# Shaping a nanobody against a DUF3850 protein

The surface this nanobody covers is a patch of β-strands and adjoining loops, where hydrophobic side chains lie among polar and charged ones. It belongs to a DUF3850 domain-containing protein from Enterobacteriaceae.

Target sequence: MEIHQLKIRSEFFHAVKIGRKKAEFRRNDRNFQVGDLICLWEIGADEKPTLKKLEACITHVTDLAEWAPGYVMLSLDLFKETECKEGDHDFAS

Starting nanobody: QLQLVESGGGLVQAGGSMRLSCAASRNIDHDGVGWHRQAPGKQRELVAKILVSLRFYADSVKGRFTISRDNTKNTVYLQMNSLKVEDTAVYYCAAYYFLTEEEYWGQGTQVTVSS

Structure prediction before any mutation:
């Protein structure tokens, strides 16, 4: 299992956030596996980071070799806010 | 550029505890920061990683190691409890920033667990 960081354009970020887009088409440059975690960082129209993010788990990897060699489709399940609160501890020095 | 400096390694008896620190030369709030280790004759392996609210642990350390961060100090910690001889390795801190896609490594700190 691993945590991957990906950039995503604002229009696609919004579609994922509201639940209309549930998959990502990506070059398999990181050997994506089912159960891996993904952080999608929003990139604005000016190509600058907005510092907004979505966090998800890869639930399925579809090999696209027949149509787009080297690419995969990543099926994603977004985390719910209540799940994010359960393990969060602030370690102040 | 980013410089990472590990500290806190040394000798500890099996069953003991140790805390490693990774101090960064800049803010790392949005970097993925991980601890890797390399034992003699083994390949380097990811032990734990922190990214915002996400935390990952290798199966061999789950329940024993805890990764955390103090953003006011630009520092990431690895709390290692219930140490085993098999945890003996050089531990490296690494950071990855999504925008530049650059990866940075520290020099490593030796952890030796004696029986």
């Amino acid at each position: 299992m691993e945590i991957h960081q990906l950039k995503i354009r604002s229009e696609f970020f919004h579609a994922v956030k509201i639940g209309r887009k549930k998959a990502e088409f990506r070059r398999n440059d990181r050997n994506f596996q089912v159960g891996d975690l993904i952080c999608l960082w929003e990139i604005g129209a000016d190509e600058k980071p907005t510092l907004k993010k979505l966090e998800a788990c890869i639930t399925h990897v579809t090999d696209l070799a027949e149509w787009a060699p080297g690419y995969v489709m990543l099926s994603l399940d977004l985390f719910k806010e209540t799940e994010c609160k359960e393990g969060d501890h602030d370690f102040a020095s | 550029q980013l410089q990472l400096v590990e500290s806190g390694g040394g000798l500890v008896q099996a069953g003991g505890s140790m805390r490693l620190s990774c101090a960064a030369s800049r803010n790392i709030d949005h970097d993925g920061v991980g601890w890797h280790r390399q034992a003699p004759g083994k390949q380097r392996e990811l032990v734990a990683k922190i990214l915002v609210s996400l935390r990952f642990y290798a199966d061999s350390v789950k329940g024993r190691f805890t990764i955390s961060r103090d953003n006011t100090k630009n520092t990431v910690y690895l709390q290692m409890n219930s140490l085993k001889v098999e945890d003996t390795a050089v531990y490296y801190c690494a950071a990855y920033y999504f925008l530049t896609e650059e990866e940075y490594w520290g020099q490593g700190t030796q952890v030796t667990v004696s029986s």

Residues are numbered sequentially along each chain, without an antibody numbering scheme. Every structure, gain, loss and unchanged result here is a computational estimate, not a measurement. Each candidate is built on and compared with the reference, the best design so far, which at first is the starting nanobody.

## Around target Gln5

Problem: What happens when Y96F removes a hydroxyl group from the binder's CDR3?

Solution: Computed binding drops sharply, and the reference stands. Binder Tyr96 lies against target Gln5 and hydrogen bonds to it through its own backbone, whereas the Phe96 candidate cannot be placed reliably on the target. Phenylalanine retains both ring and backbone, so the contacts do not explain the loss.

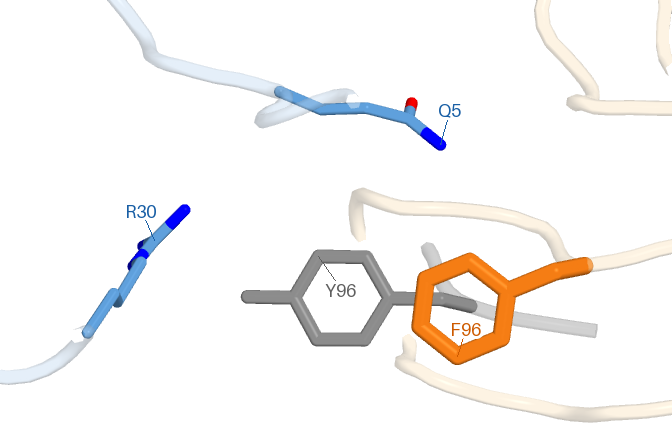
Y96F is shown with target Gln5 and Arg30, with the old side chain in gray, the new one in orange and target residues in blue. Only one of the repeated predictions is pictured each time, with dashes for its possible hydrogen bonds; a bond that most other predictions lack is treated as absent in the text.

Problem: G32E gives a CDR1 glycine an acidic side chain. How does the interface respond?

Solution: The modelled interface improves greatly, and this candidate becomes the reference. Binder Gly32 only grazes target Gln5, while Glu32 hydrogen bonds to it, plausibly because a carboxylate is a good partner for an amide.

The pose also shifts. Binder Val52 and the Ser53 backbone gain contact with target Glu55, and binder Phe98 reaches target Leu6. Binder Tyr96 largely lets go of target Gln5, and binder Lys49 loses its hydrogen bond to the target Ile3 backbone. The gain may therefore involve more than the new bond.

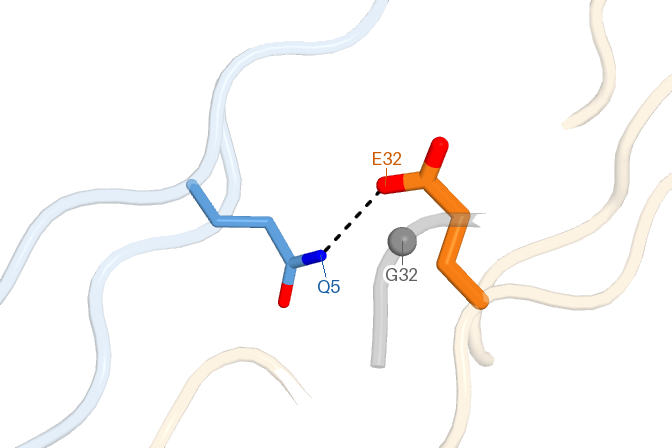
G32E is shown beside target Gln5.

## CDR2 and the target's strands

Problem: What follows when F56V trades a CDR2 ring for a small branched side chain?

Solution: The edit is predicted to improve binding and is carried forward. Binder Val56 touches target Met1 and Ile3 just as Phe56 does, so a ring seems unnecessary here. A salt bridge also appears between binder Lys62 and target Glu86, though the source of the gain is unclear.

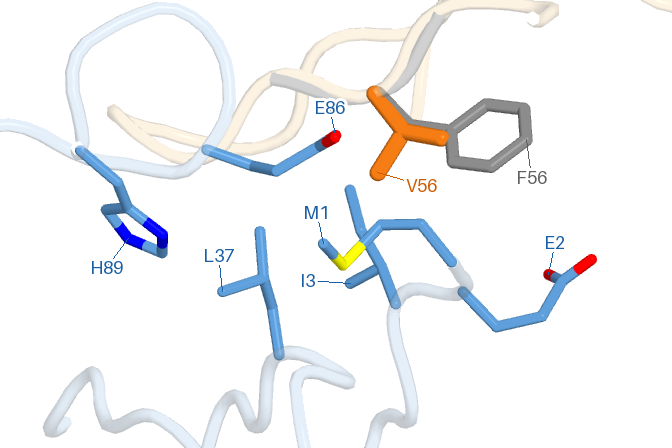
F56V is shown with target residues including Met1, Glu2, Ile3 and Leu37.

Problem: How does V52F, which adds a ring elsewhere in CDR2, fare?

Solution: The modelled interaction gets stronger, and Phe52 joins the reference. Binder Val52 rests against target Lys53 and Glu55, whereas Phe52 meets target Cys39, Trp41 and Lys53. The larger side chain probably covers this hydrophobic patch better. The gain comes despite the loss of binder Lys62's salt bridge.

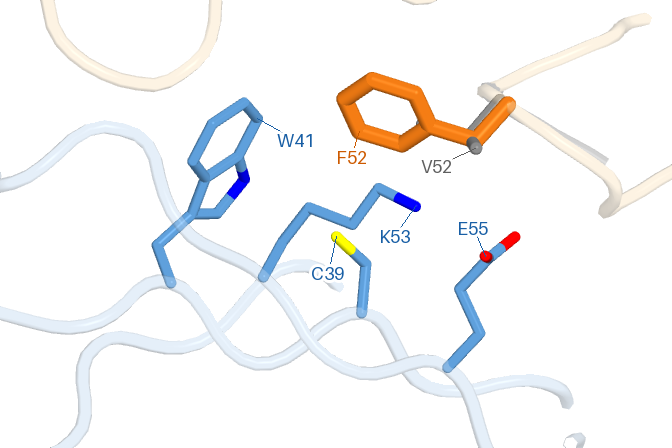
V52F is shown among target Cys39, Trp41, Lys53 and Glu55.

Problem: L54V shortens a nearby CDR2 side chain. What is the effect?

Solution: There is a large predicted loss, so Leu54 stays. Binder Leu54 spans target Ile3, Leu37 and Glu55, while Val54 no longer reaches Glu55. Valine is also hydrophobic, which suggests that length or shape matters here.

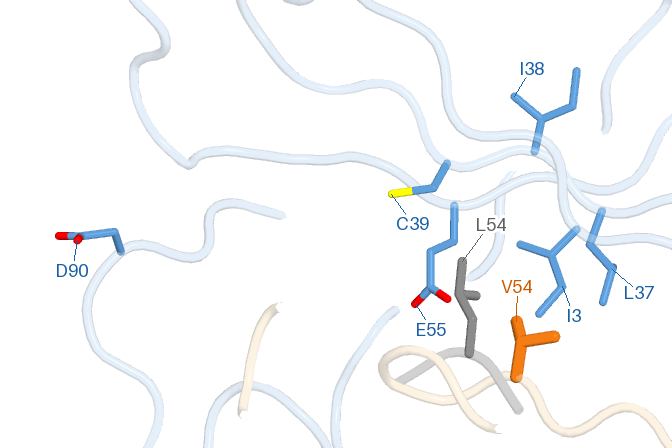
L54V is shown with target residues including Ile3, Leu37, Cys39 and Glu55.

Problem: What does Y57M, a change from aromatic to flexible in CDR2, do?

Solution: Computed binding is about the same, and the edit is not kept. Neither Tyr57 nor Met57 of the binder holds a lasting contact with the target, which fits the neutral result.

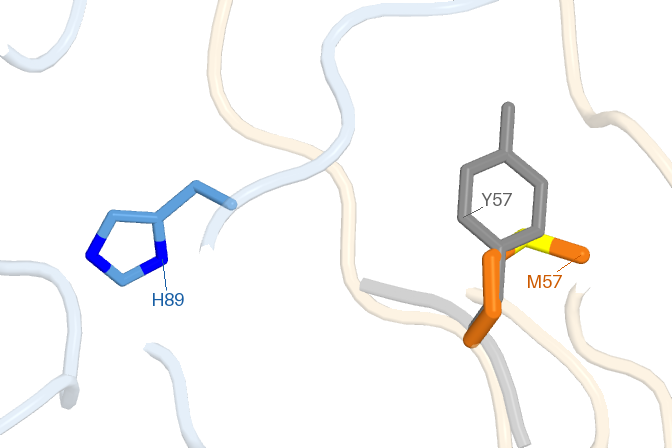
Y57M is shown with target His89.

Problem: F52Y adds a hydroxyl to the binder's ring at position 52. How does it compare?

Solution: The modelled interface deteriorates, and Phe52 remains. Tyr52 still meets target Cys39, Trp41 and Lys53, but binder His30 loses contact with target Trp41. The polar hydroxyl may suit this patch poorly or disturb the packing beside it.

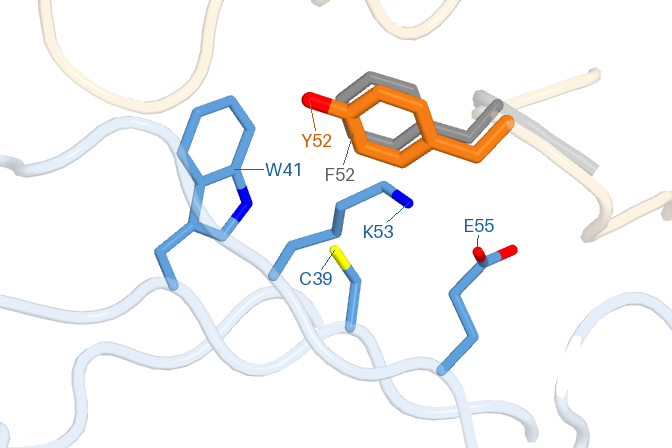
F52Y is shown against target Cys39, Trp41, Lys53 and Glu55.

## CDR2 and CDR3 around target Trp41

Problem: What results from F52V/Y96I/F98Y, which alters both loops together?

Solution: Computed binding goes down steeply, and the reference is unchanged. In a shifted pose, binder Val52 contacts target Trp41, Lys53 and Glu55 but misses Cys39. Binder Ile96 lacks even the faint contact of Tyr96 with target Gln5.

Binder Phe98 lies across target Gln5, Leu6, Lys7 and Trp41, whereas Tyr98 meets only target Trp41 and Leu51. Binder Leu99 also parts from target Trp41. Valine at 52 has already ranked below phenylalanine, but the loss cannot be divided among these edits.

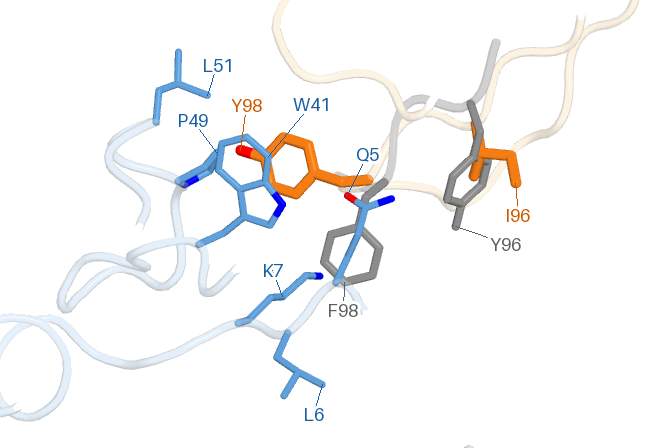
The Y96I/F98Y edits are shown with target Gln5, Leu6, Lys7, Trp41, Pro49 and Leu51.

## Along the CDR2 contact surface

Problem: R55T takes a positive charge out of CDR2. What is predicted?

Solution: The modelled interaction holds roughly steady, and the reference keeps Arg55. That arginine leans on target Asp90 and Phe91 near the chain's end, while Thr55 merely brushes target Met1 and Leu37. The contacts with the target's tail appear dispensable.

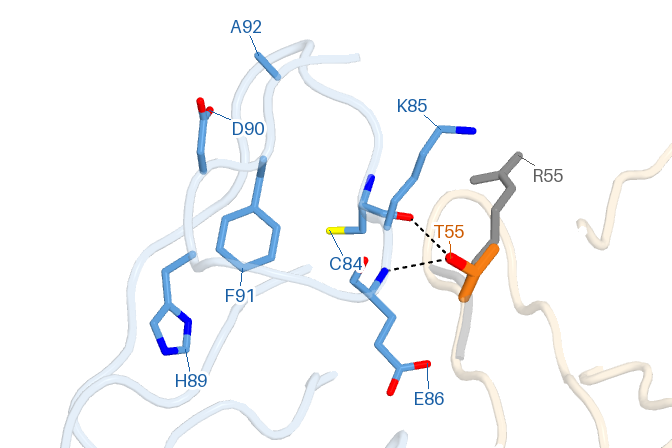
R55T is shown with target residues including Glu86, His89, Asp90 and Phe91.

Problem: How does the binder fare with the smaller, polar ring of F52H?

Solution: The edit is predicted to impair binding and is set aside. Binder His52 keeps target Trp41 and Lys53 and adds a hydrogen bond to target Glu55, but gives up target Cys39. The backbone of binder Ser53 also loses its bond to that glutamate. Together with the tyrosine result, this suggests that a nonpolar ring fits best.

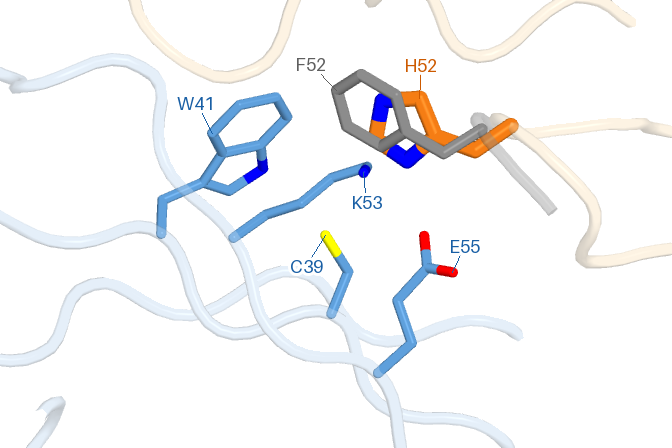
F52H is shown among target Cys39, Trp41, Lys53 and Glu55.

Problem: K49F swaps a CDR2 charge for an aromatic ring. What follows?

Solution: The modelled interface deteriorates severely, so Lys49 is retained. Binder Lys49 forms a salt bridge with target Glu2 and lies along target Ile3, while the Phe49 candidate has no dependable binding arrangement. The charge pair probably helps hold the nanobody in position.

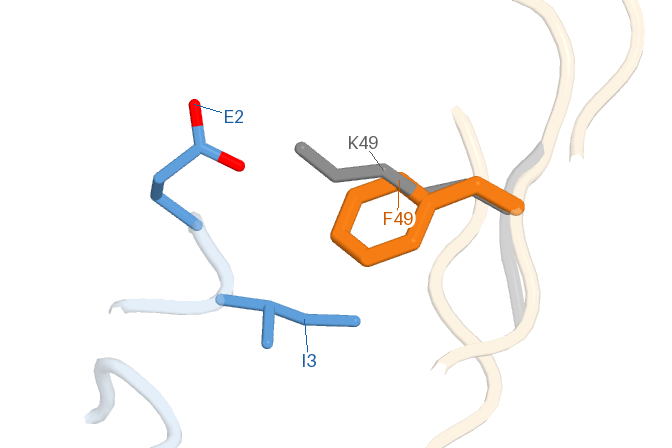
K49F is shown with target Glu2 and Ile3, with the candidate laid onto the reference's pose.

Problem: What is the effect of placing an amide in CDR2 with Y57Q?

Solution: There is no clear predicted gain or loss, and Tyr57 stays. Like tyrosine and methionine at this binder position, glutamine makes no persistent contact with the target.

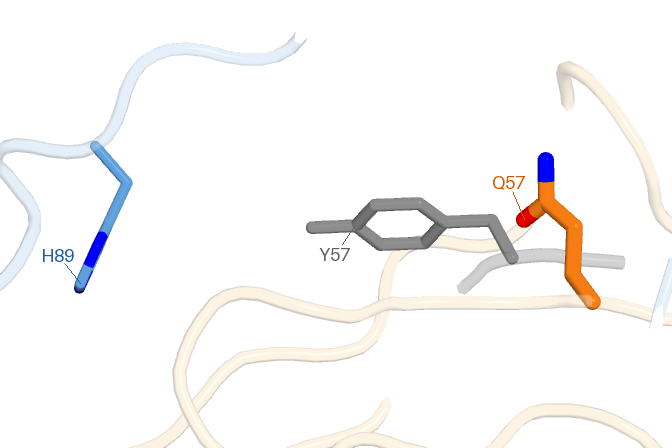
Y57Q is shown with target His89.

Problem: L54M puts a longer, unbranched side chain in CDR2. How does it compare?

Solution: Computed binding hardly moves, and the reference keeps Leu54. Binder Met54 retains target Ile3, Leu37 and Glu55 and extends to target Ile38, Cys39 and Phe79. Given the valine result, leucine's reach seems sufficient, and touching more residues need not improve a design.

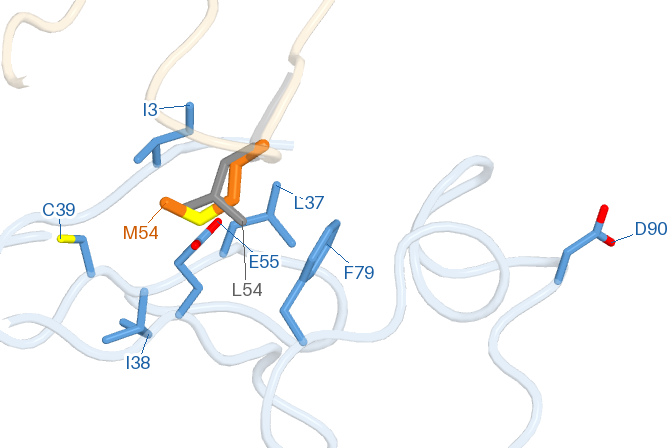
L54M is shown with target residues including Ile3, Leu37, Ile38, Cys39, Glu55 and Phe79.

## Across the CDR loops

Problem: What does D29T/R55I/L99F, with an edit in each CDR, do?

Solution: Computed binding goes up, and all three edits enter the reference. Binder Leu99 contacts target Trp41 and Pro49, and Phe99 adds target Lys7 and Ile43. Binder Thr29, like Asp29, has no stable partner on the target. Binder Ile55 gives up the arginine's contacts with the target's tail and just skims target Leu37, while binder Leu54 gains target Cys39. The broader packing of Phe99 is a plausible cause, but no candidate isolates it.

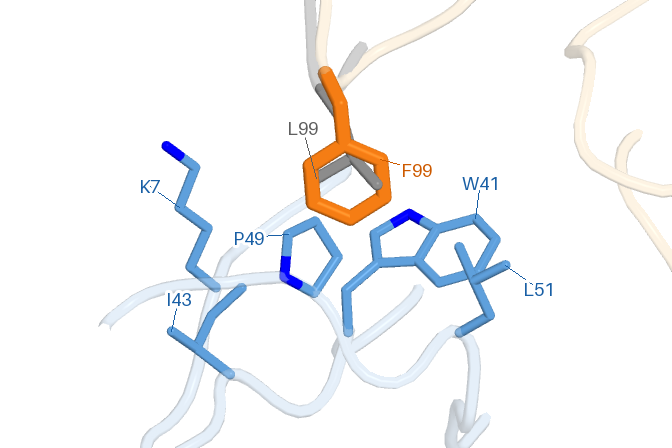
L99F is shown with target Lys7, Trp41, Ile43, Pro49 and Leu51.

Problem: How does E32G/L51V/V56I, spanning CDR1 and CDR2, fare?

Solution: The modelled interaction gets much weaker, and none of the edits is kept. Binder Gly32 lacks the hydrogen bond from Glu32 to target Gln5. Binder Val51 preserves the leucine's contacts with target Ile3, Gln5 and Cys39, while binder Ile56 keeps target Met1 and Ile3 but loses Glu2.

Elsewhere, binder Lys49 comes away from target Ile3, and binder Phe99 from target Ile43. The result agrees with the earlier advantage of Glu32 over glycine, although the other edits may contribute.

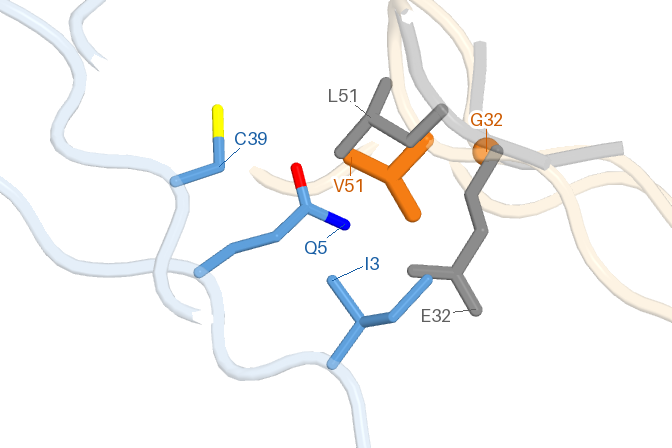
The E32G/L51V edits are shown with target Ile3, Gln5 and Cys39.

Problem: E32T/F52Q/F99M replaces an acid and two rings in the binder. What is the outcome?

Solution: The predicted loss is large, and the reference stands. Binder Thr32 still hydrogen bonds to target Gln5. Binder Gln52 keeps target Trp41 and Lys53 and hydrogen bonds to the lysine, but loses target Cys39 and Glu55. Binder Met99 holds target Lys7 and Pro49 without Trp41 or Ile43, and binder Phe98 exchanges target Leu6 for Pro49. Reduced hydrophobic cover around target Trp41 is a reasonable explanation, though no single edit can be blamed.

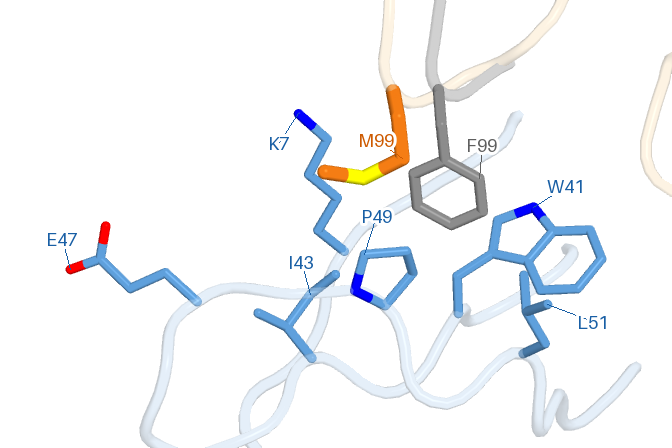
F99M is shown with target residues including Lys7, Trp41, Ile43 and Pro49.

## The whole interface

The best design overall carries D29T/G32E/V52F/R55I/F56V/L99F. Its computed binding is far better than that of the starting nanobody, and its interface is predicted with confidence.

Final nanobody: QLQLVESGGGLVQAGGSMRLSCAASRNITHDEVGWHRQAPGKQRELVAKILFSLIVYADSVKGRFTISRDNTKNTVYLQMNSLKVEDTAVYYCAAYYFFTEEEYWGQGTQVTVSS

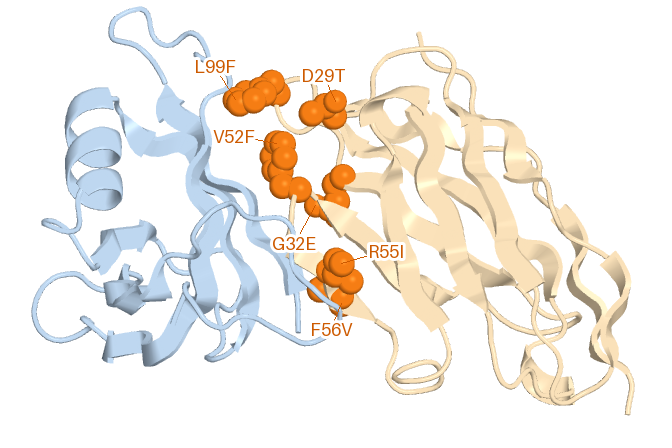
The final complex is shown with the target in pale blue, the binder in pale orange and the side chains that differ from the start as orange spheres.

The predictions favor nonpolar aromatic rings around target Trp41. Binder Phe52 has the most direct support, while Phe98 and Phe99 are varied only alongside other edits. Binder His30 flanks the same patch. Around target Ile3, the favored surface is aliphatic: binder Leu51, a compact Val56, and leucine or methionine at position 54.

The favored polar contacts pair binder Glu32 with target Gln5, binder Lys49 with target Glu2, and the unvaried binder Ser53 with target Glu55. Binder positions 55 and 57 tolerate the substitutions tried.

In the binder, the predictions argue against glycine at 32, phenylalanine in place of Lys49, valine or a polar ring at 52, and shortening Leu54 to valine. They also favor keeping Tyr96, although its contacts do not reveal why.